Q: The target is a DUF86 domain-containing protein from Micrococcales, possibly just one domain of it, and the binder is a 77-residue minibinder.

Target: MPSNQDRTERWLFDLAVNLDHAAELVGRGHAAYDTDLALRLAFEALCNRVGDLAKRLIAADESRFAHPIWRQAARNRDFGVHYYDRVDEQALWVTVAVSFPELRLHLEE

Starting binder: GYRFFFDPDEDPEAYRRHLLLALRLVLEDFARELREIFRRFRETGDRGAFRRELAAAFRRYIRIFEIYGELFRRRAQ

Predicted structure:
């Protein structure tokens, strides 16, 4: 049976993969994000995945994931999916383009 | 609505920092788009396309900058 340590390392690996995918999509540029619905939906999905993984990591090892950034990432997964206005679209860009790279740095700690 | 990664009420300094960094990325894209518009004009001499492309770029980015202004005013309080 997988240990708590084994699940944690698997979730950290999954998180790194998702954050790297996010960085690649951000690399397409803000203009692409602003004009491509499929890209905006991908950003929403990535936020939900990252938030869920952060929540699992905290639950598995609260002391290891005590830095506030983990709780902040975990809360970020509660998006409404039925309507995004123009402000919400830019807030999502800020999260994925800026906040995710900062979270990525904490994987190395 | 959407909840920011950094809540302006919990961590206003991080909120502003992330908005400024994101705005810089938007400004870099705007500058890149303008350079491309000027490049096409130099290559083609097409004044009509140049005028249309420039107007469209300014209309789009003005709206984006207005949204960031709103984000700085409302969510930073």
């Amino acid at each position: 049976m997988p240990s708590n340590q084994d699940r944690t390392e698997r979730w950290l690996f999954d998180l790194a993969v998702n954050l790297d995918h996010a960085a690649e999509l951000v690399g397409r540029g803000h203009a692409a994000y602003d004009t491509d619905l499929a890209l905006r939906l991908a950003f929403e999905a990535l936020c939900n995945r990252v938030g869920d993984l952060a929540k699992r990591l905290i639950a598995a090892d609260e002391s290891r994931f005590a830095h506030p950034i983990w709780r902040q990432a975990a809360r970020n997964r509660d998006f409404g999916v039925h309507y995004y206005d123009r402000v919400d679209e830019q807030a999502l860009w800020v999260t994925v383009a800026v906040s995710f790279p900062e979270l990525r740095l904490h994987l190395e700690e | 609505g959407y909840r920011f990664f950094f809540d302006p009420d919990e961590d206003p300094e991080a909120y502003r920092r992330h908005l400024l960094l994101a705005l810089r990325l938007v400004l870099e894209d705007f500058a890149r788009e303008l350079r491309e518009i000027f490049r096409r004009f130099r290559e083609t001499g097409d004044r009509g396309a140049f005028r249309r492309e420039l107007a469209a770029a300014f209309r789009r980015y003005i709206r984006i900058f207005e949204i960031y202004g709103e984000l700085f005013r409302r969510r930073a309080q």

What is the site like?

A: It is mostly helical, with nonpolar target residues such as Ala91, Val94 and Val98 flanked by charged ones, including Asp34, Arg75 and Glu102. The binder covers it with an N-terminal loop and two helices. Nothing here is measured in a lab: both the structures and the effects of mutations are computed predictions.

Q: Each step mutates the parent, the best design so far. What does R3F+R60F do?

A: Binder loop residue Arg3 lies against the target's like-charged Arg75, and Arg60, in helix 2, forms a salt bridge with target Asp34. Predicted binding is reduced. Phe3 reaches target Phe79, Tyr84, Ala91 and Leu92, while Phe60 rests on Asp34. Binder Tyr2 loses target Asp88 and Ala91, so the new loop contacts may come at a neighbor's expense.

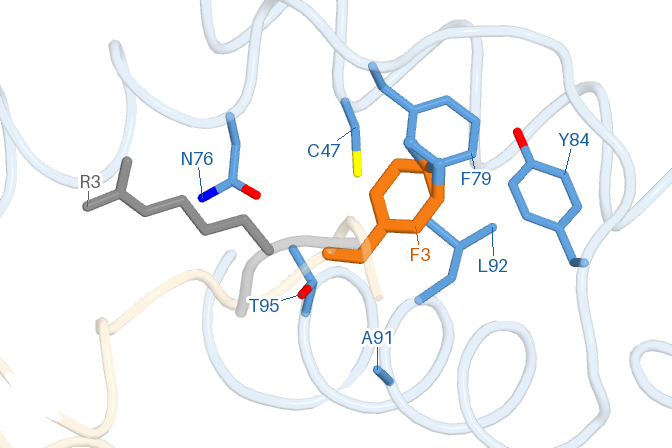
R3F near target Phe79, Tyr84 and Leu92, with the old side chain gray, the new one orange and target residues blue. Here and below, any dashes link polar atoms that lie close in one sampled model; only those that persist from model to model count as bonds in the text.

Q: What about H18G+D29E+L71R?

A: In helix 1, His18 hydrogen-bonds to target Ser99 and Glu102, and Asp29 to the backbone of target His30 and Ala31. Leu71, in helix 2, touches target Val87. Predicted binding is sharply reduced, and no reliable bound arrangement emerges. Glycine cannot supply histidine's side-chain bonds, but any of the three could be responsible.

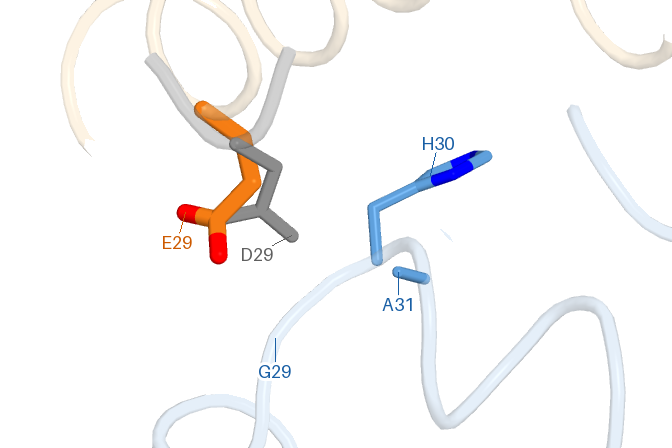
D29E with target Gly29, His30 and Ala31.

Q: And R60A+R74F+R75G, all in helix 2?

A: Binder Arg60 pairs with target Asp34, binder Arg74 grazes target Val87, and the binder's own Arg75 has no lasting contact. Predicted binding is essentially unchanged, so the parent stays. None of the replacements holds onto the target, suggesting that the Arg60 salt bridge is dispensable.

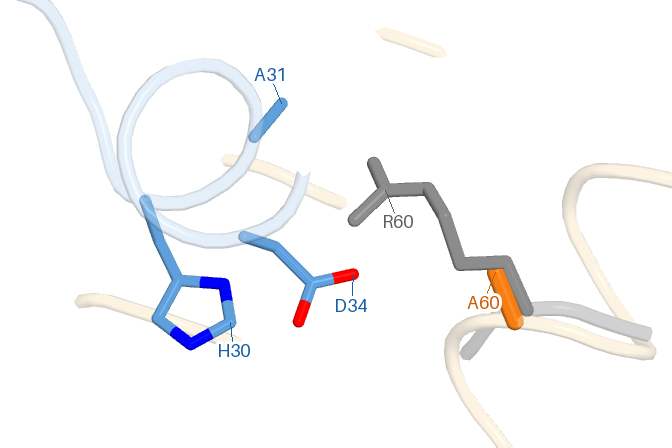
R60A with target His30, Ala31 and Asp34.

Q: What happens with A22I?

A: Ala22, in helix 1, sits against target Val94. The mutation is predicted to impair binding severely, leaving no dependable pose. The helix probably lies too close to the target here to fit a branched side chain.

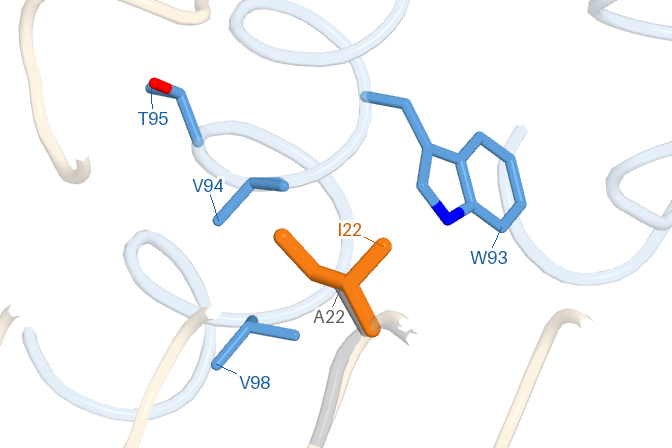
A22I laid onto the parent's pose, with target Trp93, Val94 and Val98.

Q: How does E10Y+D29N fare?

A: Glu10, in the binder's loop, forms salt bridges with target Arg71 and Arg75, and Asp29 bonds to the target's backbone. Predicted binding is greatly reduced, with no trustworthy complex to inspect. Both mutations remove a negative charge that plausibly suits those partners, and their effects cannot be separated.

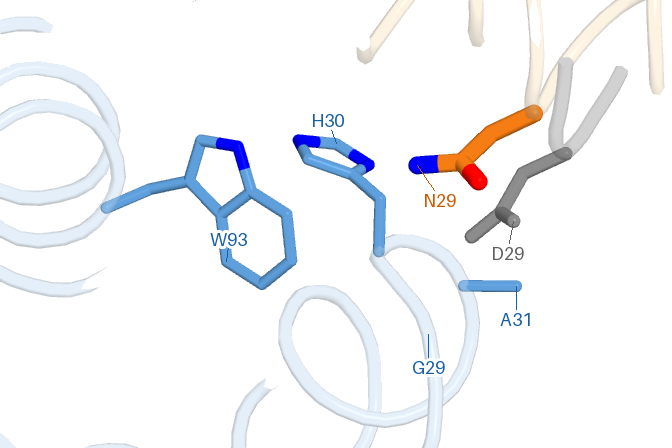
D29N with target Gly29, His30 and Ala31.

Q: What of R3E+H18T+R32Q?

A: Binder Arg3 adjoins target Arg75, His18 contacts target Val98, Ser99 and Glu102, and Arg32, in helix 1, has no stable partner. Predicted binding is much reduced, and the binder's placement becomes uncertain. Glutamate ought to suit a nearby arginine, so losing His18 is a reasonable, though unproven, suspect.

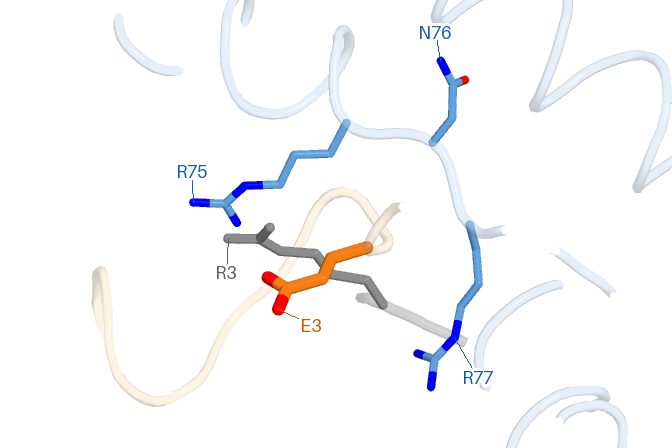
R3E with target Arg75, Asn76 and Arg77.

Q: And E10D+R17L+H18V?

A: Binder Glu10 bridges target Arg71 and Arg75, while Arg17 and His18 in helix 1 both engage target Glu102. The combination is predicted to impair binding strongly. The shorter Asp10 keeps only Arg75, Leu17 loses touch with the target, and Val18 retains just Val98. Dismantling so much of this polar network is the likely cost.

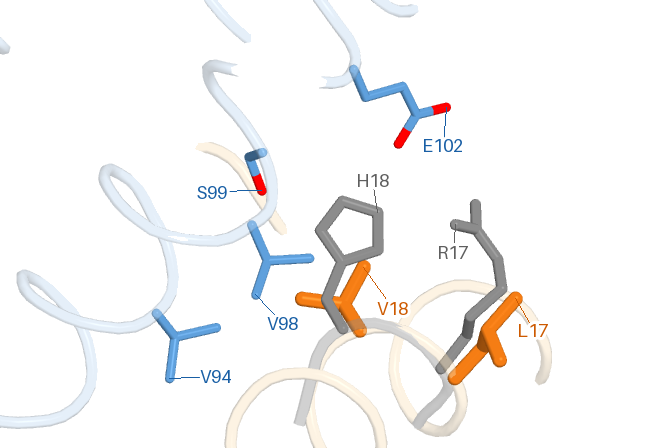
H18V and R17L with target Val98, Ser99 and Glu102.

Q: What does R3Y+Y68F do?

A: Binder Arg3 leans on target Arg75. Tyr68, in helix 2, contacts target Gln90 and Val94 and hydrogen-bonds to the glutamine. Predicted binding is about unchanged, and the parent is kept. Tyr3 finds target Phe79, and Phe68 preserves the packing without the bond, so the hydroxyl seems optional.

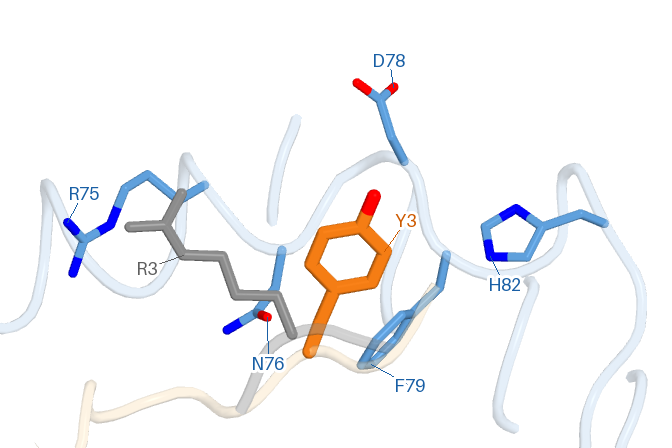
R3Y with target Arg75, Asn76 and Phe79.

Q: How about F5E+L19Q?

A: Phe5, in the binder's loop, nestles among target Ile69, Gln72, Ala73, Thr95, Ser99 and Phe100. Leu19, in helix 1, only brushes target Val94. Predicted binding is reduced. The binder adopts a different pose, with Glu5 making no lasting contact and Gln19 grazing target Arg28. A charge probably cannot replace the ring in that partly nonpolar pocket, though L19Q may contribute.

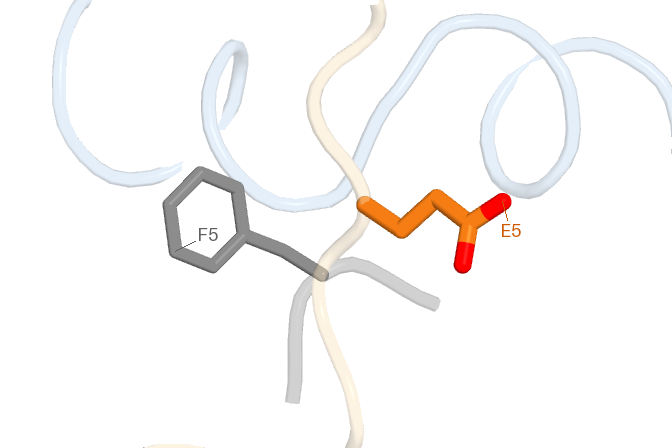
F5E with the parent laid onto the new pose, and no target residue near enough to draw.

Q: And D7T?

A: Asp7, in the binder's loop, has only a glancing contact with target Arg75. This leaves predicted binding effectively unchanged and is not adopted. Thr7 has no regular partner, the pose shifts, and binder Glu10 loses target Arg71, suggesting that this particular bridge can be spared.

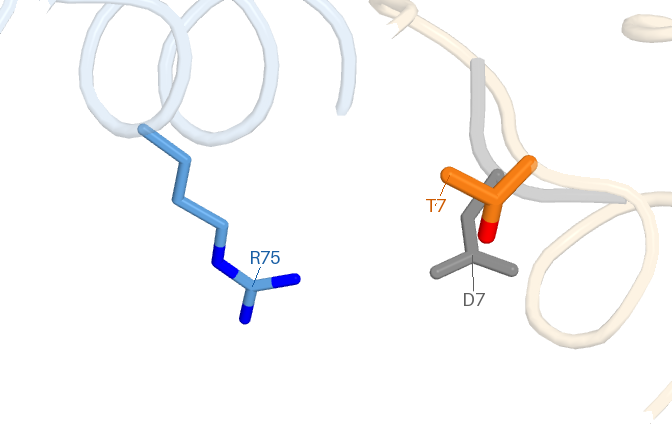
D7T with target Arg75.

Q: What comes of A14R+F30Q?

A: Neither Ala14 nor Phe30, both in helix 1, touches the target consistently. Predicted binding is improved, and this becomes the parent. Arg14 hydrogen-bonds to target Gln72 and pairs with target Glu102, while Gln30 stays out of contact. Binder Arg63 also gains a salt bridge to target Asp34. The longer reach at position 14 may help, but neither mutation is tested alone.

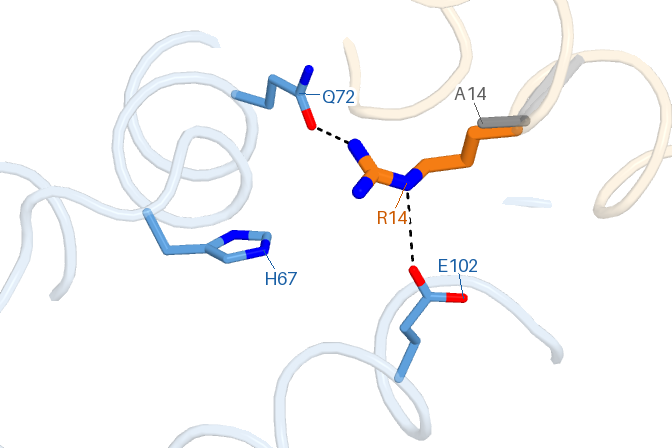
A14R with target His67, Gln72 and Glu102.

Q: What about R17S+D29L+L71A?

A: Binder Arg17 pairs with target Glu102, Asp29 bonds to the backbone of target His30 and Ala31, and Leu71 meets target Val87. Predicted binding is drastically reduced, and no convincing pose remains. Leucine's side chain cannot hydrogen-bond, and serine and alanine are much shorter than what they replace, so all three could matter.

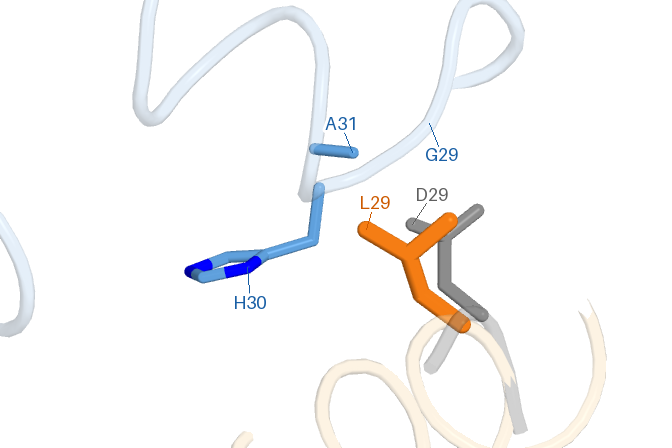
D29L laid onto the parent's pose, with target Gly29, His30 and Ala31.

Q: And R14Q?

A: Binder Arg14 engages target Gln72 and Glu102. The mutation is predicted to improve binding and is carried forward. Gln14 keeps the Gln72 hydrogen bond without the salt bridge, and binder Phe5 gains a backbone bond to target Arg75. Binder Arg17 already pairs with Glu102, so a second arginine may be redundant, though the contacts do not fully explain the gain.

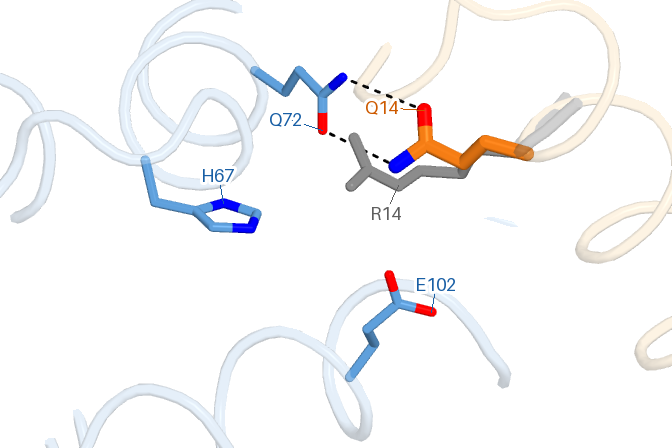
R14Q with target His67, Gln72 and Glu102.

Q: How does R3K+A22G+I67S fare?

A: Binder Arg3 now just skims target Arg75 and Asn76, Ala22 rests on target Val94, and Ile67, in helix 2, contacts target Arg86, Val87 and Gln90. Predicted binding is improved, so all three enter the parent. Lys3 lies against Arg75, Gly22 lightly touches target Trp93, Val94 and Val98, and Ser67 keeps Val87 and Gln90. Binder Glu70 and Leu71 gain contacts with Val87 and Gln90 respectively. Smaller side chains may let the helices settle closer, but no single mutation can be credited.

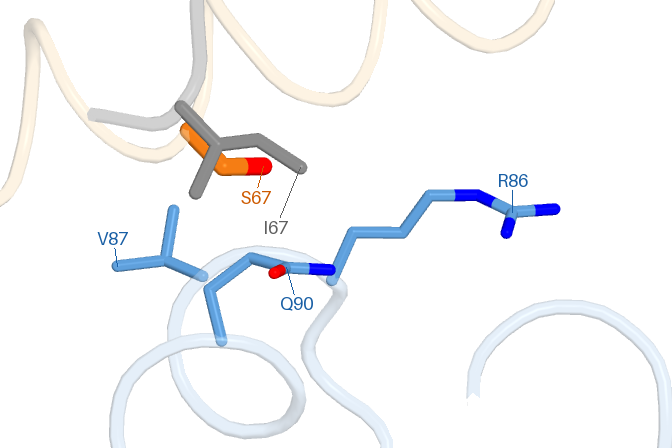
I67S with target Arg86, Val87 and Gln90.

Q: What of F4M+E33L+L71K?

A: In this parent, loop residue Phe4 contacts target Phe79, Asp88, Ala91 and Leu92, with a backbone bond to target Arg75. Glu33, in helix 1, grazes target Ala31, and Leu71 covers target Val87, Gln90 and Ala91. Together they are predicted to impair binding. Met4 touches only Ala91 and Val94, Leu33 rests on Ala31, and Lys71 gives up Val87 while pairing with Asp88. Binder Phe5 and Phe6 also rearrange, so disturbed loop packing may outweigh the new salt bridge.

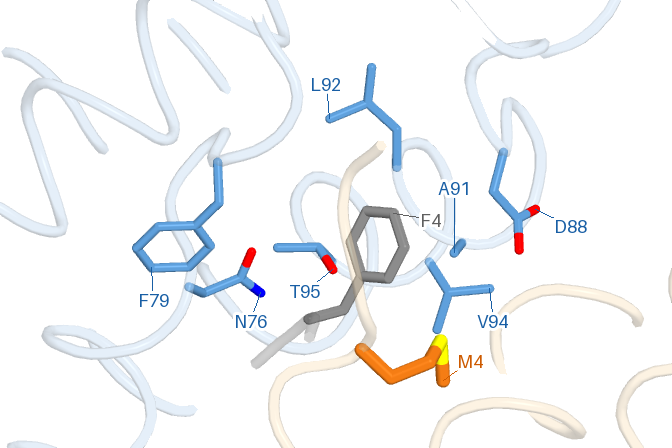
F4M with target Phe79, Asp88, Ala91, Leu92 and Val94.

Q: And Y2R?

A: Tyr2, in the binder's loop, now lies on target Asp78 and Phe79. Predicted binding is more or less unchanged, and the tyrosine stays. Arg2 keeps only Phe79, and a few neighboring contacts lapse, so this position apparently does not need a ring.

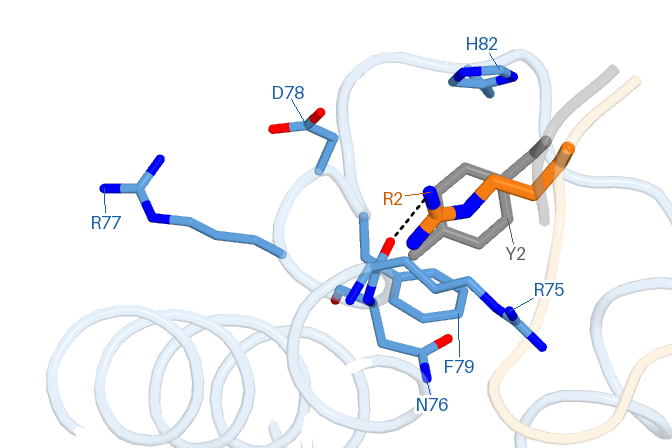
Y2R with target Asp78 and Phe79.

Q: What does I64T do?

A: Ile64, in helix 2, touches target His30 and Asp34. With predicted binding roughly unchanged, the parent stands. Thr64 keeps His30 and hydrogen-bonds to Asp34, but binder Arg63 loses its bridge to Asp34 and binder Tyr68 its bond to target Gln90. The gains and losses may cancel.

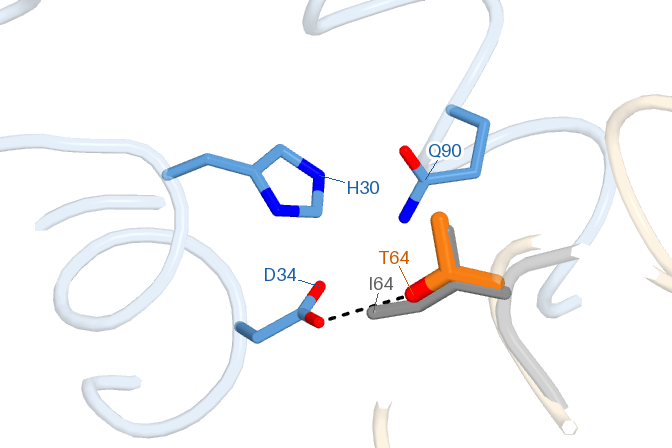
I64T with target His30, Asp34 and Gln90.

Q: How about Q14R+L19V+S67I?

A: Binder Gln14 bonds to target Gln72, Leu19 brushes target Val94, and Ser67 meets target Val87 and Gln90. Predicted binding is reduced. Arg14 regains target Glu102, Ile67 regains target Arg86, and Val19 still hardly reaches Val94. Meanwhile, binder Phe4 and Phe5 lose their backbone bonds to target Arg75. Reversing R14Q is a likely contributor, given its earlier effect alone.

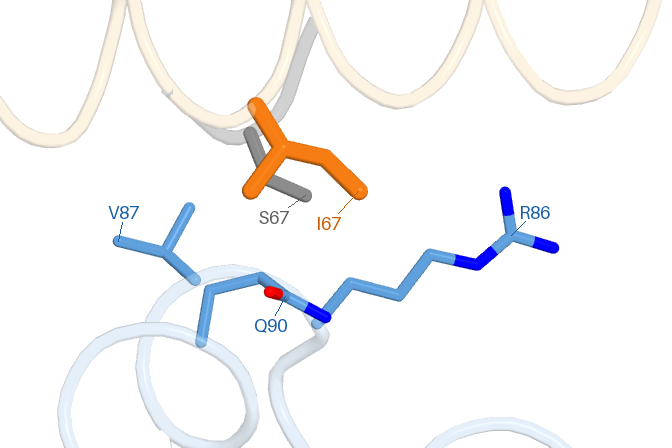
S67I with target Arg86, Val87 and Gln90.

Q: Which design comes out best?

A: The one carrying R3K+A14Q+A22G+F30Q+I67S. Its predicted binding is greatly improved over the start, and its interface is modelled with confidence.

Final binder: GYKFFFDPDEDPEQYRRHLLLGLRLVLEDQARELREIFRRFRETGDRGAFRRELAAAFRRYIRIFESYGELFRRRAQ

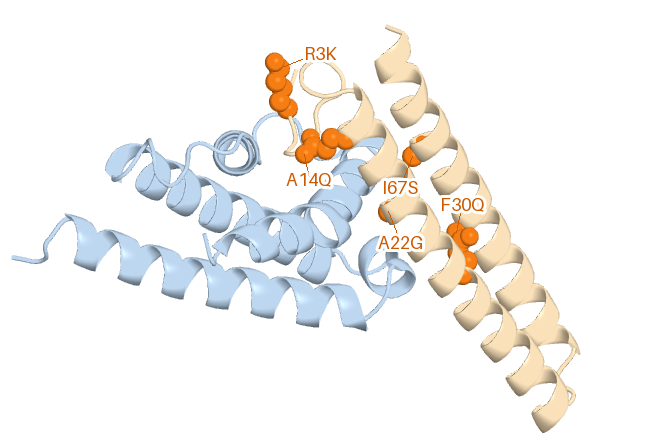
The whole final complex, with the target pale blue, the binder pale orange and side chains that differ from the start as orange spheres.

Q: What does this target want from a binder?

A: The predictions favor an aromatic loop, with binder Phe4 on target Phe79 and Leu92, Phe5 near target Ile69 and Ala73, and Phe6 on target Val94. They also favor keeping binder Glu10 for target Arg75, Arg17 and His18 for target Glu102 and Ser99, Asp29 for the target backbone at His30 and Ala31, and Leu71 for target Val87. That evidence comes from combined mutations, so individual contributions remain uncertain.

Single mutations give clearer guidance. At binder position 14, neutral glutamine facing target Gln72 is preferred to arginine, and position 22 appears to need a small residue against target Val94. Serine at 67 is favored only as part of a combination, while binder positions 2, 7, 60 and 64 tolerate the right substitutions without gain. The predictions argue against bulk at 22, against stripping the polar side chains around target Glu102, and against adding salt bridges at the expense of the loop's fit.